The GIY-YIG domain-containing protein posed a problem of mixed chemistry. Its site set aliphatic and aromatic side chains among lysines, an arginine, glutamines and a glutamate, so a binder had to cover greasy surface while accommodating the polar groups beside it. The structures and binding effects described here may be plausible, but all were computed and none was measured.

Target sequence, possibly a single domain of the protein: MSIEHCVYIIECSDGSLYTGYTNDLAKRLKMHEQGKGAKYTRGRGPLKLRFHQVFSTKQEAMQIEYRIKKLTRFQKQQIIAKQRVGDVIDIRE

Starting minibinder, 64 residues: QMLSADEMWKMFKDYVREERKNGKEFKSSEEAQEAFGDYLLEQGYSFEQLIKFAIAINEKEKQQ

Predicted starting complex, target first:
């Protein structure tokens, strides 16, 4: 059974974007909803999952996550807009 | 084969150059990047590859 290495982007209520890594997306999103996910997202709910992608290895996912964090807002929005299956998921629901 | 950041940057620049030859005007790097992303999808690149292209372009533009 393989571990899924996931990079994700959450949209905060003020429109700001947060990028993260996890090997358990459902658990990580629940932590964000509870205000336990990241300092940046705390108090900025409701949060929306705008993008996620599974990568083959932890090393690849963490390298991609690091680099996505340094992208401009515009570039992050392009990643979100071009994801074929990426409808917004409201993680507070 | 995996593309290097230099190769991905060259592909972006070549794309912009060719589109300008065909009469396309890009008002900003951002507009060109949006069009390039659509072009890559039309060429059959995967979404994972698009992410890697975006990263390479961002890194190369920061060097300017």
């Amino acid at each position: 059974m393989s571990i899924e290495h996931c990079v994700y982007i959450i949209e905060c209520s003020d429109g700001s974007l947060y990028t993260g890594y996890t090997n358990d997306l459902a658990k990580r999103l629940k932590m964000h909803e509870q205000g336990k996910g990241a300092k940046y997202t705390r108090g900025r709910g409701p949060l929306k999952l705008r993008f996620h992608q599974v990568f083959s290895t932890k090393q690849e996912a963490m390298q991609i996550e690091y680099r996505i964090k340094k992208l401009t807002r515009f570039q992050k929005q392009q990643i979100i807009a071009k994801q074929r299956v990426g409808d917004v998921i409201d993680i507070r629901e | 084969q995996m593309l290097s950041a230099d190769e991905m940057w060259k592909m972006f620049k070549d794309y912009v150059r060719e589109e300008r030859k065909n009469g396309k005007e890009f008002k900003s790097s951002e507009e060109a990047q949006e069009a390039f992303g659509d072009y890559l999808l039309e060429q059959g690149y995967s979404f994972e590859q698009l992410i890697k292209f975006a990263i390479a372009i961002n890194e190369k533009e920061k060097q300017q």

The binder met the site with its second and third helices. Helix 2 lay against target F74, Q75, Q78 and K82. Helix 3 covered target I64, I68, L71 and I79, reached the strand residues F51 and F55, and formed salt bridges with E60 and R67. Each round made one or more swaps in the parent, meaning the best binder design up to that point.

## Round 1: L50Y

Binder L50, on helix 3, rested against target K82. With tyrosine in its place, the design was predicted to bind far better and became the parent. Y50 kept the lysine contact and also reached target I79, while several neighboring contacts rearranged. The larger ring probably covered more of the nonpolar surface formed by I79 and the hydrocarbon stem of K82.

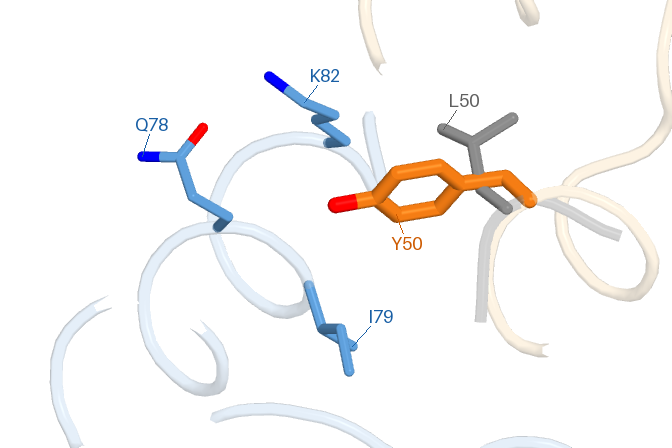
L50Y with target Q78, I79 and K82, showing the old side chain in gray, the new one in orange and target residues in blue. These views use one predicted model apiece and draw its polar contacts as dashes; some don't hold up in repeat predictions, and the text doesn't count them.

## Round 2: E48I

Isoleucine replaced binder E48, which lay against target F55 and near the like charge of target E60. The calculation favored the swap, and it was carried forward. I48 touched target Q53 and F55. The gain plausibly came both from relieving charge repulsion and from giving the strand a nonpolar partner.

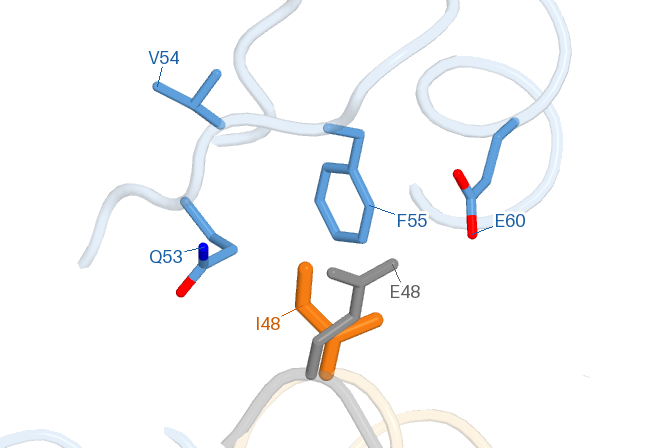
E48I with target Q53, V54, F55 and E60.

## Round 3: D38E

Binder D38, on helix 2, formed a salt bridge with target K82. Lengthening it to glutamate was computed to be strongly unfavorable. E38 still paired with the lysine and lay against it, although a backbone hydrogen bond between binder E34 and target K82 disappeared. The extra methylene may have strained the local geometry, but the contacts did not explain so large a penalty.

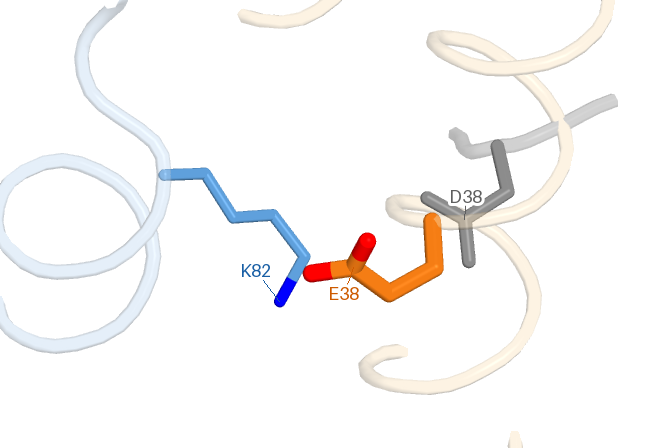
D38E with target K82.

## Round 4: K62Q

Near the end of helix 3, binder K62 donated a hydrogen bond to the backbone of target K70. A glutamine there was predicted to bind about equally well, and the parent stayed. Q62 only grazed K70, which suggested that the hydrogen bond was worth little, as is common where water can take a partner's place.

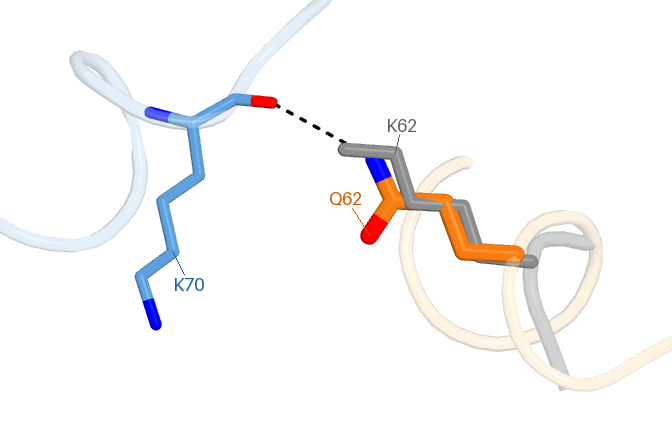
K62Q with target K70.

## Round 5: I48Q

Binder I48, in contact with target Q53 and F55, was changed to glutamine. The calculation disfavored this swap. Q48 kept Q53 but lost F55, and binder I55 parted from target L71. Because glutamine is also uncharged, the result implied that isoleucine offered useful nonpolar contact beyond simply lacking a negative charge.

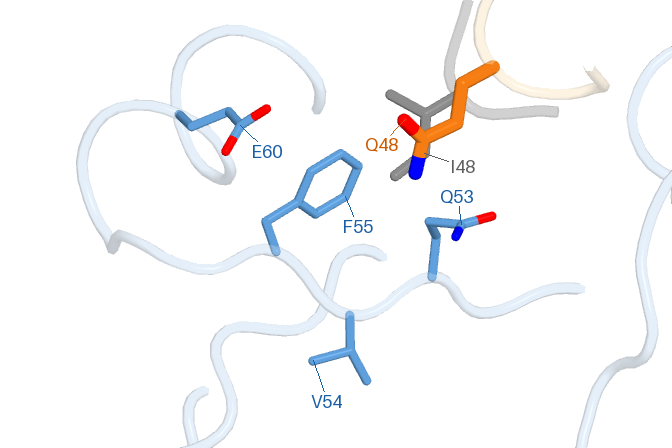
I48Q with target Q53, V54, F55 and E60.

## Round 6: D38Q

Glutamine took the place of binder D38, the salt-bridge partner of target K82. The variant was predicted to bind far worse. It could not be placed reliably on the target, so no new contacts could be read. Losing the charge may have hurt, but glutamate had kept it and also fared badly, so the short reach of aspartate probably mattered too.

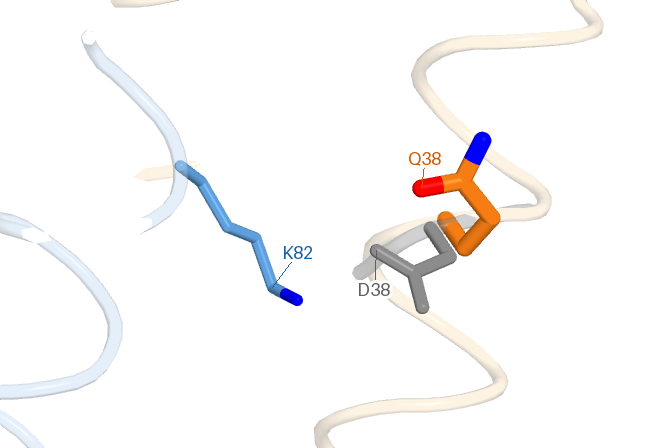
D38Q laid onto the parent's pose, with target K82.

## Round 7: A5T and A54I

Binder A5, on helix 1, had no lasting contact with the target, while A54, on helix 3, only brushed target L71 and Q75. Changing them to threonine and isoleucine, respectively, was computed to be strongly favorable, and both swaps entered the parent.

I54 settled against L71 and Q75, whereas T5 just skimmed target R67. Binder I51 also gained contact with target I79, and binder I55 lost target L71. Filling spare room beside position 54 seemed the likelier cause, although the paired swaps left the credit unassigned.

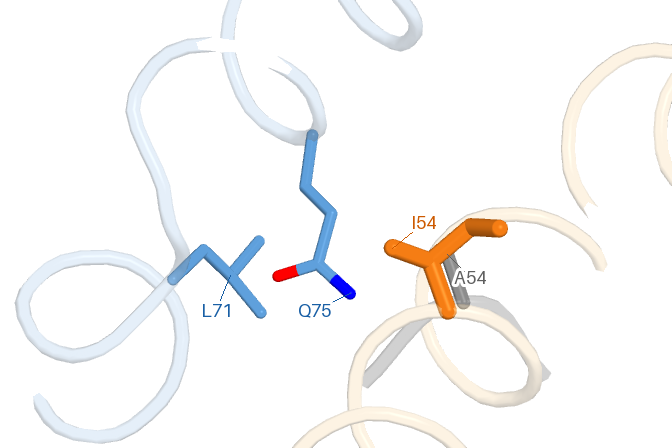
A54I with target L71 and Q75.

## Round 8: I54W and I55W

Tryptophans replaced binder I54, which touched target L71 and Q75, and binder I55, which touched target R67. The pair was strongly disfavored by the calculation. W54 extended its contacts to target F74 and Q78, W55 added Y66 and K70, and binder N58 gained a hydrogen bond to target Q75. However, binder Q33, E34 and K52 lost their polar links to target Q75, K82 and E60, respectively. The bulky rings may have touched more surface at the cost of the surrounding fit.

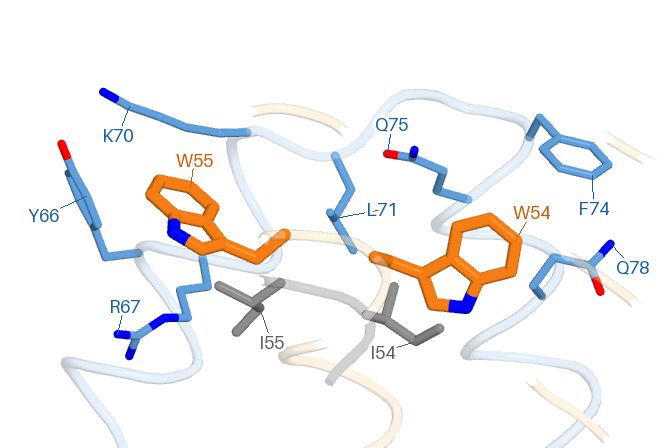
I54W and I55W with target Y66, R67, K70, L71, F74, Q75 and Q78.

## Round 9: Y50R and I51L

Binder Y50, lying over target I79 and K82, became arginine, and binder I51, nestled among target F51, I68 and I79, became leucine. Predicted binding was far worse, and no dependable arrangement of the complex emerged. Arginine could have been repelled by K82, and leucine's different branching could have fitted poorly, but the effects could not be separated.

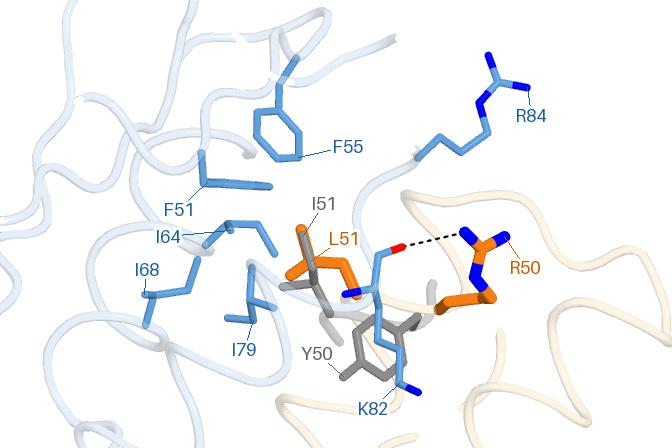
Y50R and I51L with target F51, F55, I64, I68, I79, K82 and R84.

## Round 10: E30M and D38H

On helix 2, methionine replaced binder E30, which leaned on target F74, and histidine replaced D38, which paired with target K82. The combination was computed to be highly unfavorable, leaving the binder's placement uncertain. Loss of the aspartate was a reasonable suspect given the earlier swaps there, though methionine may have contributed.

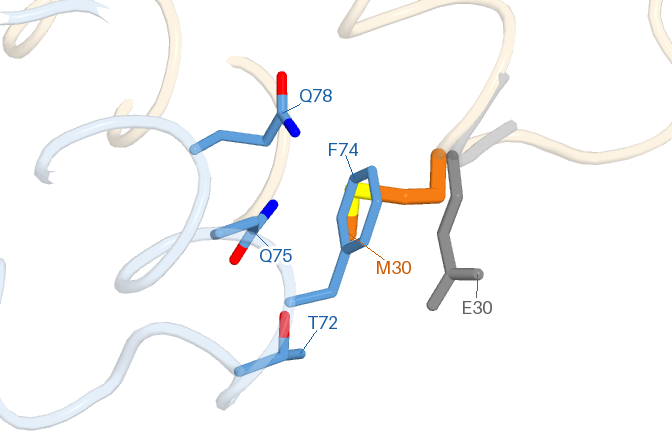
E30M laid onto the parent's pose, with target T72, F74, Q75 and Q78.

## Round 11: E34R and N58S

Binder E34 touched target Q78 and shared a backbone hydrogen bond with K82. Binder N58 bonded to the backbone of target K70 and touched L71 and Q75. Swapping them for arginine and serine was computed to be roughly neutral, so the parent was retained. R34 lay against target F74 and Q78, S58 hydrogen-bonded to Q75, and binder I55 regained target L71. Either both positions were tolerant or the two effects cancelled.

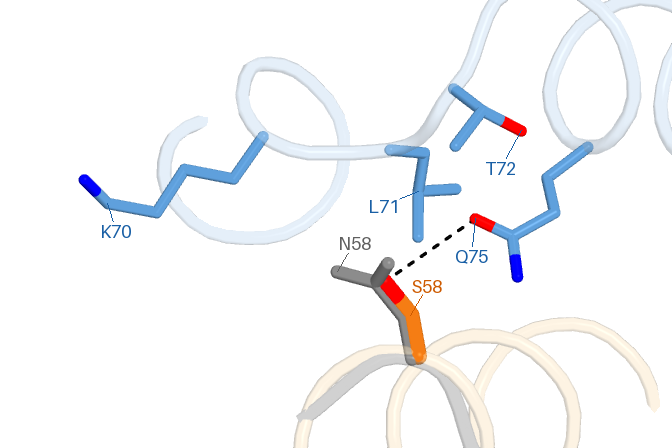
N58S with target K70, L71, T72 and Q75.

## Round 12: F47N

The ring of binder F47 contacted target F51, I79, K82 and Q83. Exchanging it for asparagine left predicted binding about the same, and the swap was not kept. N47 hydrogen-bonded to target Q53 and the backbone of R84 while touching Q83 and R84, and binder L41 also reached R84. New polar contacts apparently made up for the lost aromatic ones.

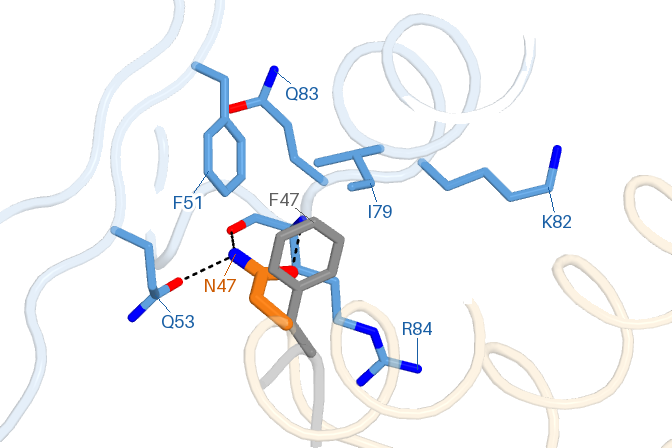
F47N with target F51, Q53, I79, K82, Q83 and R84.

## Round 13: E30Q and I54T

Binder E30, beside target F74, became glutamine, and binder I54, against target L71 and Q75, became threonine. The calculation strongly disfavored the variant and gave it no trustworthy position on the target. The smaller, more polar threonine may have filled the space by L71 poorly, but the lost charge at binder position 30 could also have been responsible.

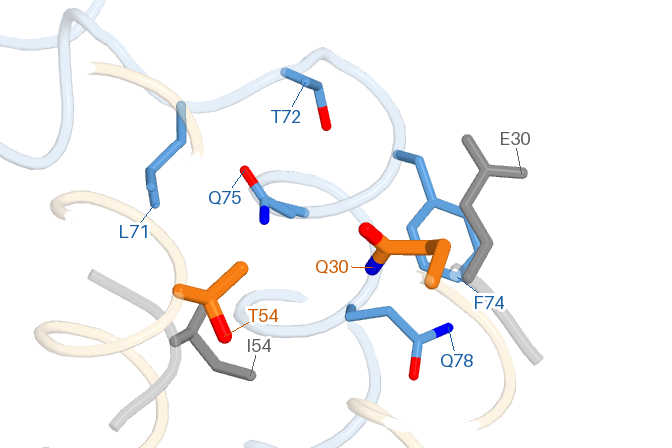
E30Q and I54T laid onto the parent's pose, with target L71, T72, F74, Q75 and Q78.

## Round 14: K62E

This swap reversed the charge of binder K62, the hydrogen-bond donor to the backbone of target K70. The computed effect was about neutral, and the lysine remained. E62 made only faint contact with K70. Together with the glutamine result, this suggested that the position contributed little whatever its charge.

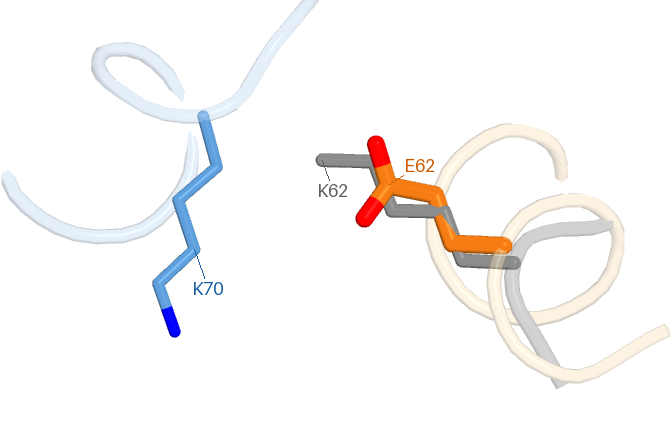
K62E with target K70.

## Round 15: M8R and I54A

Arginine replaced binder M8, a helix 1 residue without persistent target contact, and binder I54, against target L71 and Q75, reverted to alanine. The design was predicted to bind worse. R8 found no steady partner either, while A54 made only a backbone hydrogen bond with Q75. Since binder T5 was still present, the decline supported a role for the isoleucine, although an indirect effect of M8R remained possible.

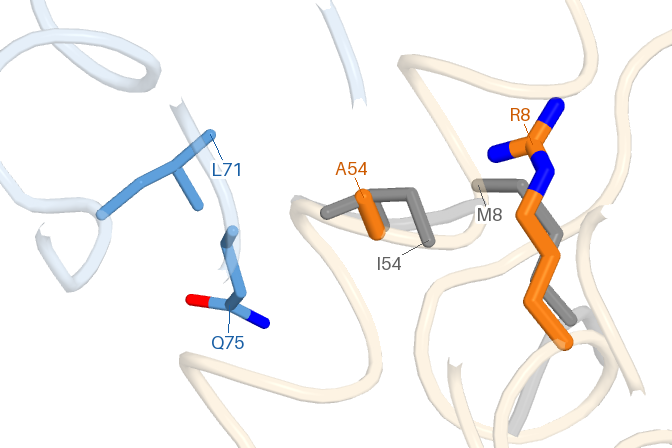
M8R and I54A with target L71 and Q75.

## Round 16: E59R

Binder E59, on helix 3, formed a salt bridge with target R67. An arginine there was computed to be strongly unfavorable. The binder shifted, with R59 pairing with target E60 and touching I91. Binder I48 lost target F55, binder K52 lost target I64, and the backbone bond from binder E34 to target K82 broke. Repulsion from R67 and attraction to E60 probably drew the binder out of its better fit.

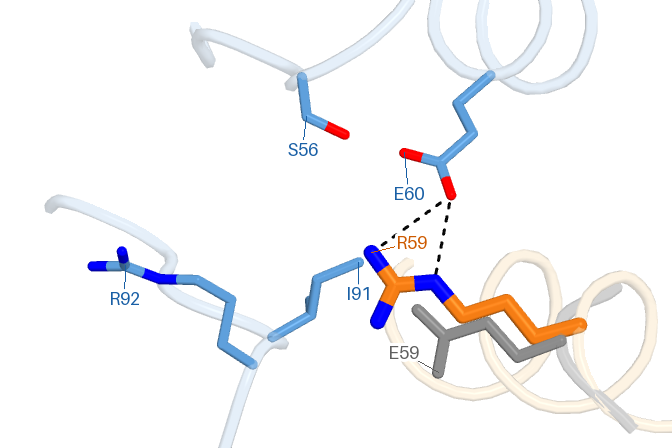
E59R with the old binder laid onto the new pose, showing target S56, E60, I91 and R92.

## Round 17: Y50F

Phenylalanine removed the hydroxyl from binder Y50, which covered target I79 and K82. The calculation had no clear preference, and tyrosine stayed. F50 kept both contacts and added target Q78, suggesting that the aromatic ring, more than its hydroxyl, had supplied the advantage over leucine.

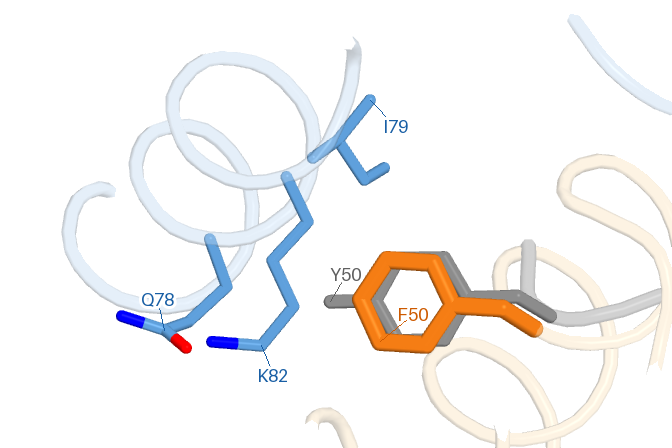
Y50F with target Q78, I79 and K82.

## The resulting design and the target's preferences

The best design was the parent established in round 7. It carried A5T, E48I, L50Y and A54I, had a confidently modelled interface, and was predicted to bind far better than the start.

Final sequence: QMLSTDEMWKMFKDYVREERKNGKEFKSSEEAQEAFGDYLLEQGYSFIQYIKFIIAINEKEKQQ

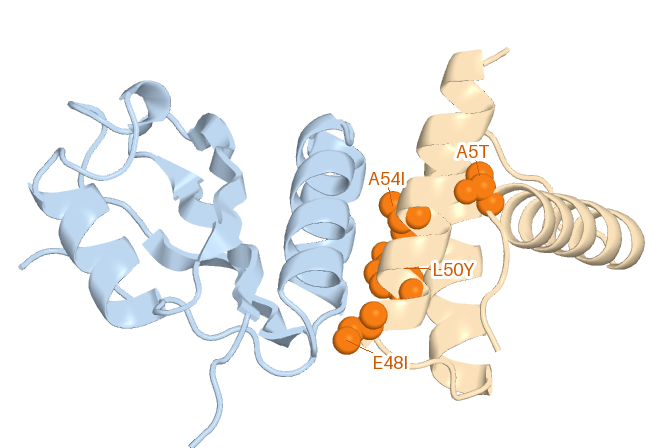
The whole final complex, with the target in pale blue, the binder in pale orange and side chains that differ from the start as orange spheres.

The predictions favored a nonpolar face on binder helix 3. It had isoleucine at 48 against target Q53 and F55, and an aromatic ring at 50 over target I79 and K82. Binder I51 sat among target F51, I68 and I79, and a medium-sized aliphatic residue at binder position 54 appeared to suit target L71 and Q75, though these last two positions were changed only in paired swaps.

Around that face, the calculation favored well-placed acids: a short aspartate at binder position 38 for target K82, and glutamate at 59 for target R67. Binder position 62 was permissive, 47 accepted either phenylalanine or a hydrogen-bonding asparagine, and 34 and 58 tolerated a joint change.

By the same predictions, the binder changes to avoid were lengthening or neutralizing D38, reversing the charge at 59, and placing glutamate or glutamine at 48. Paired swaps also cautioned against arginine at 50 with leucine at 51, against shrinking I54 or replacing E30, and against tryptophans at 54 and 55, where broader contact came with far worse predicted binding.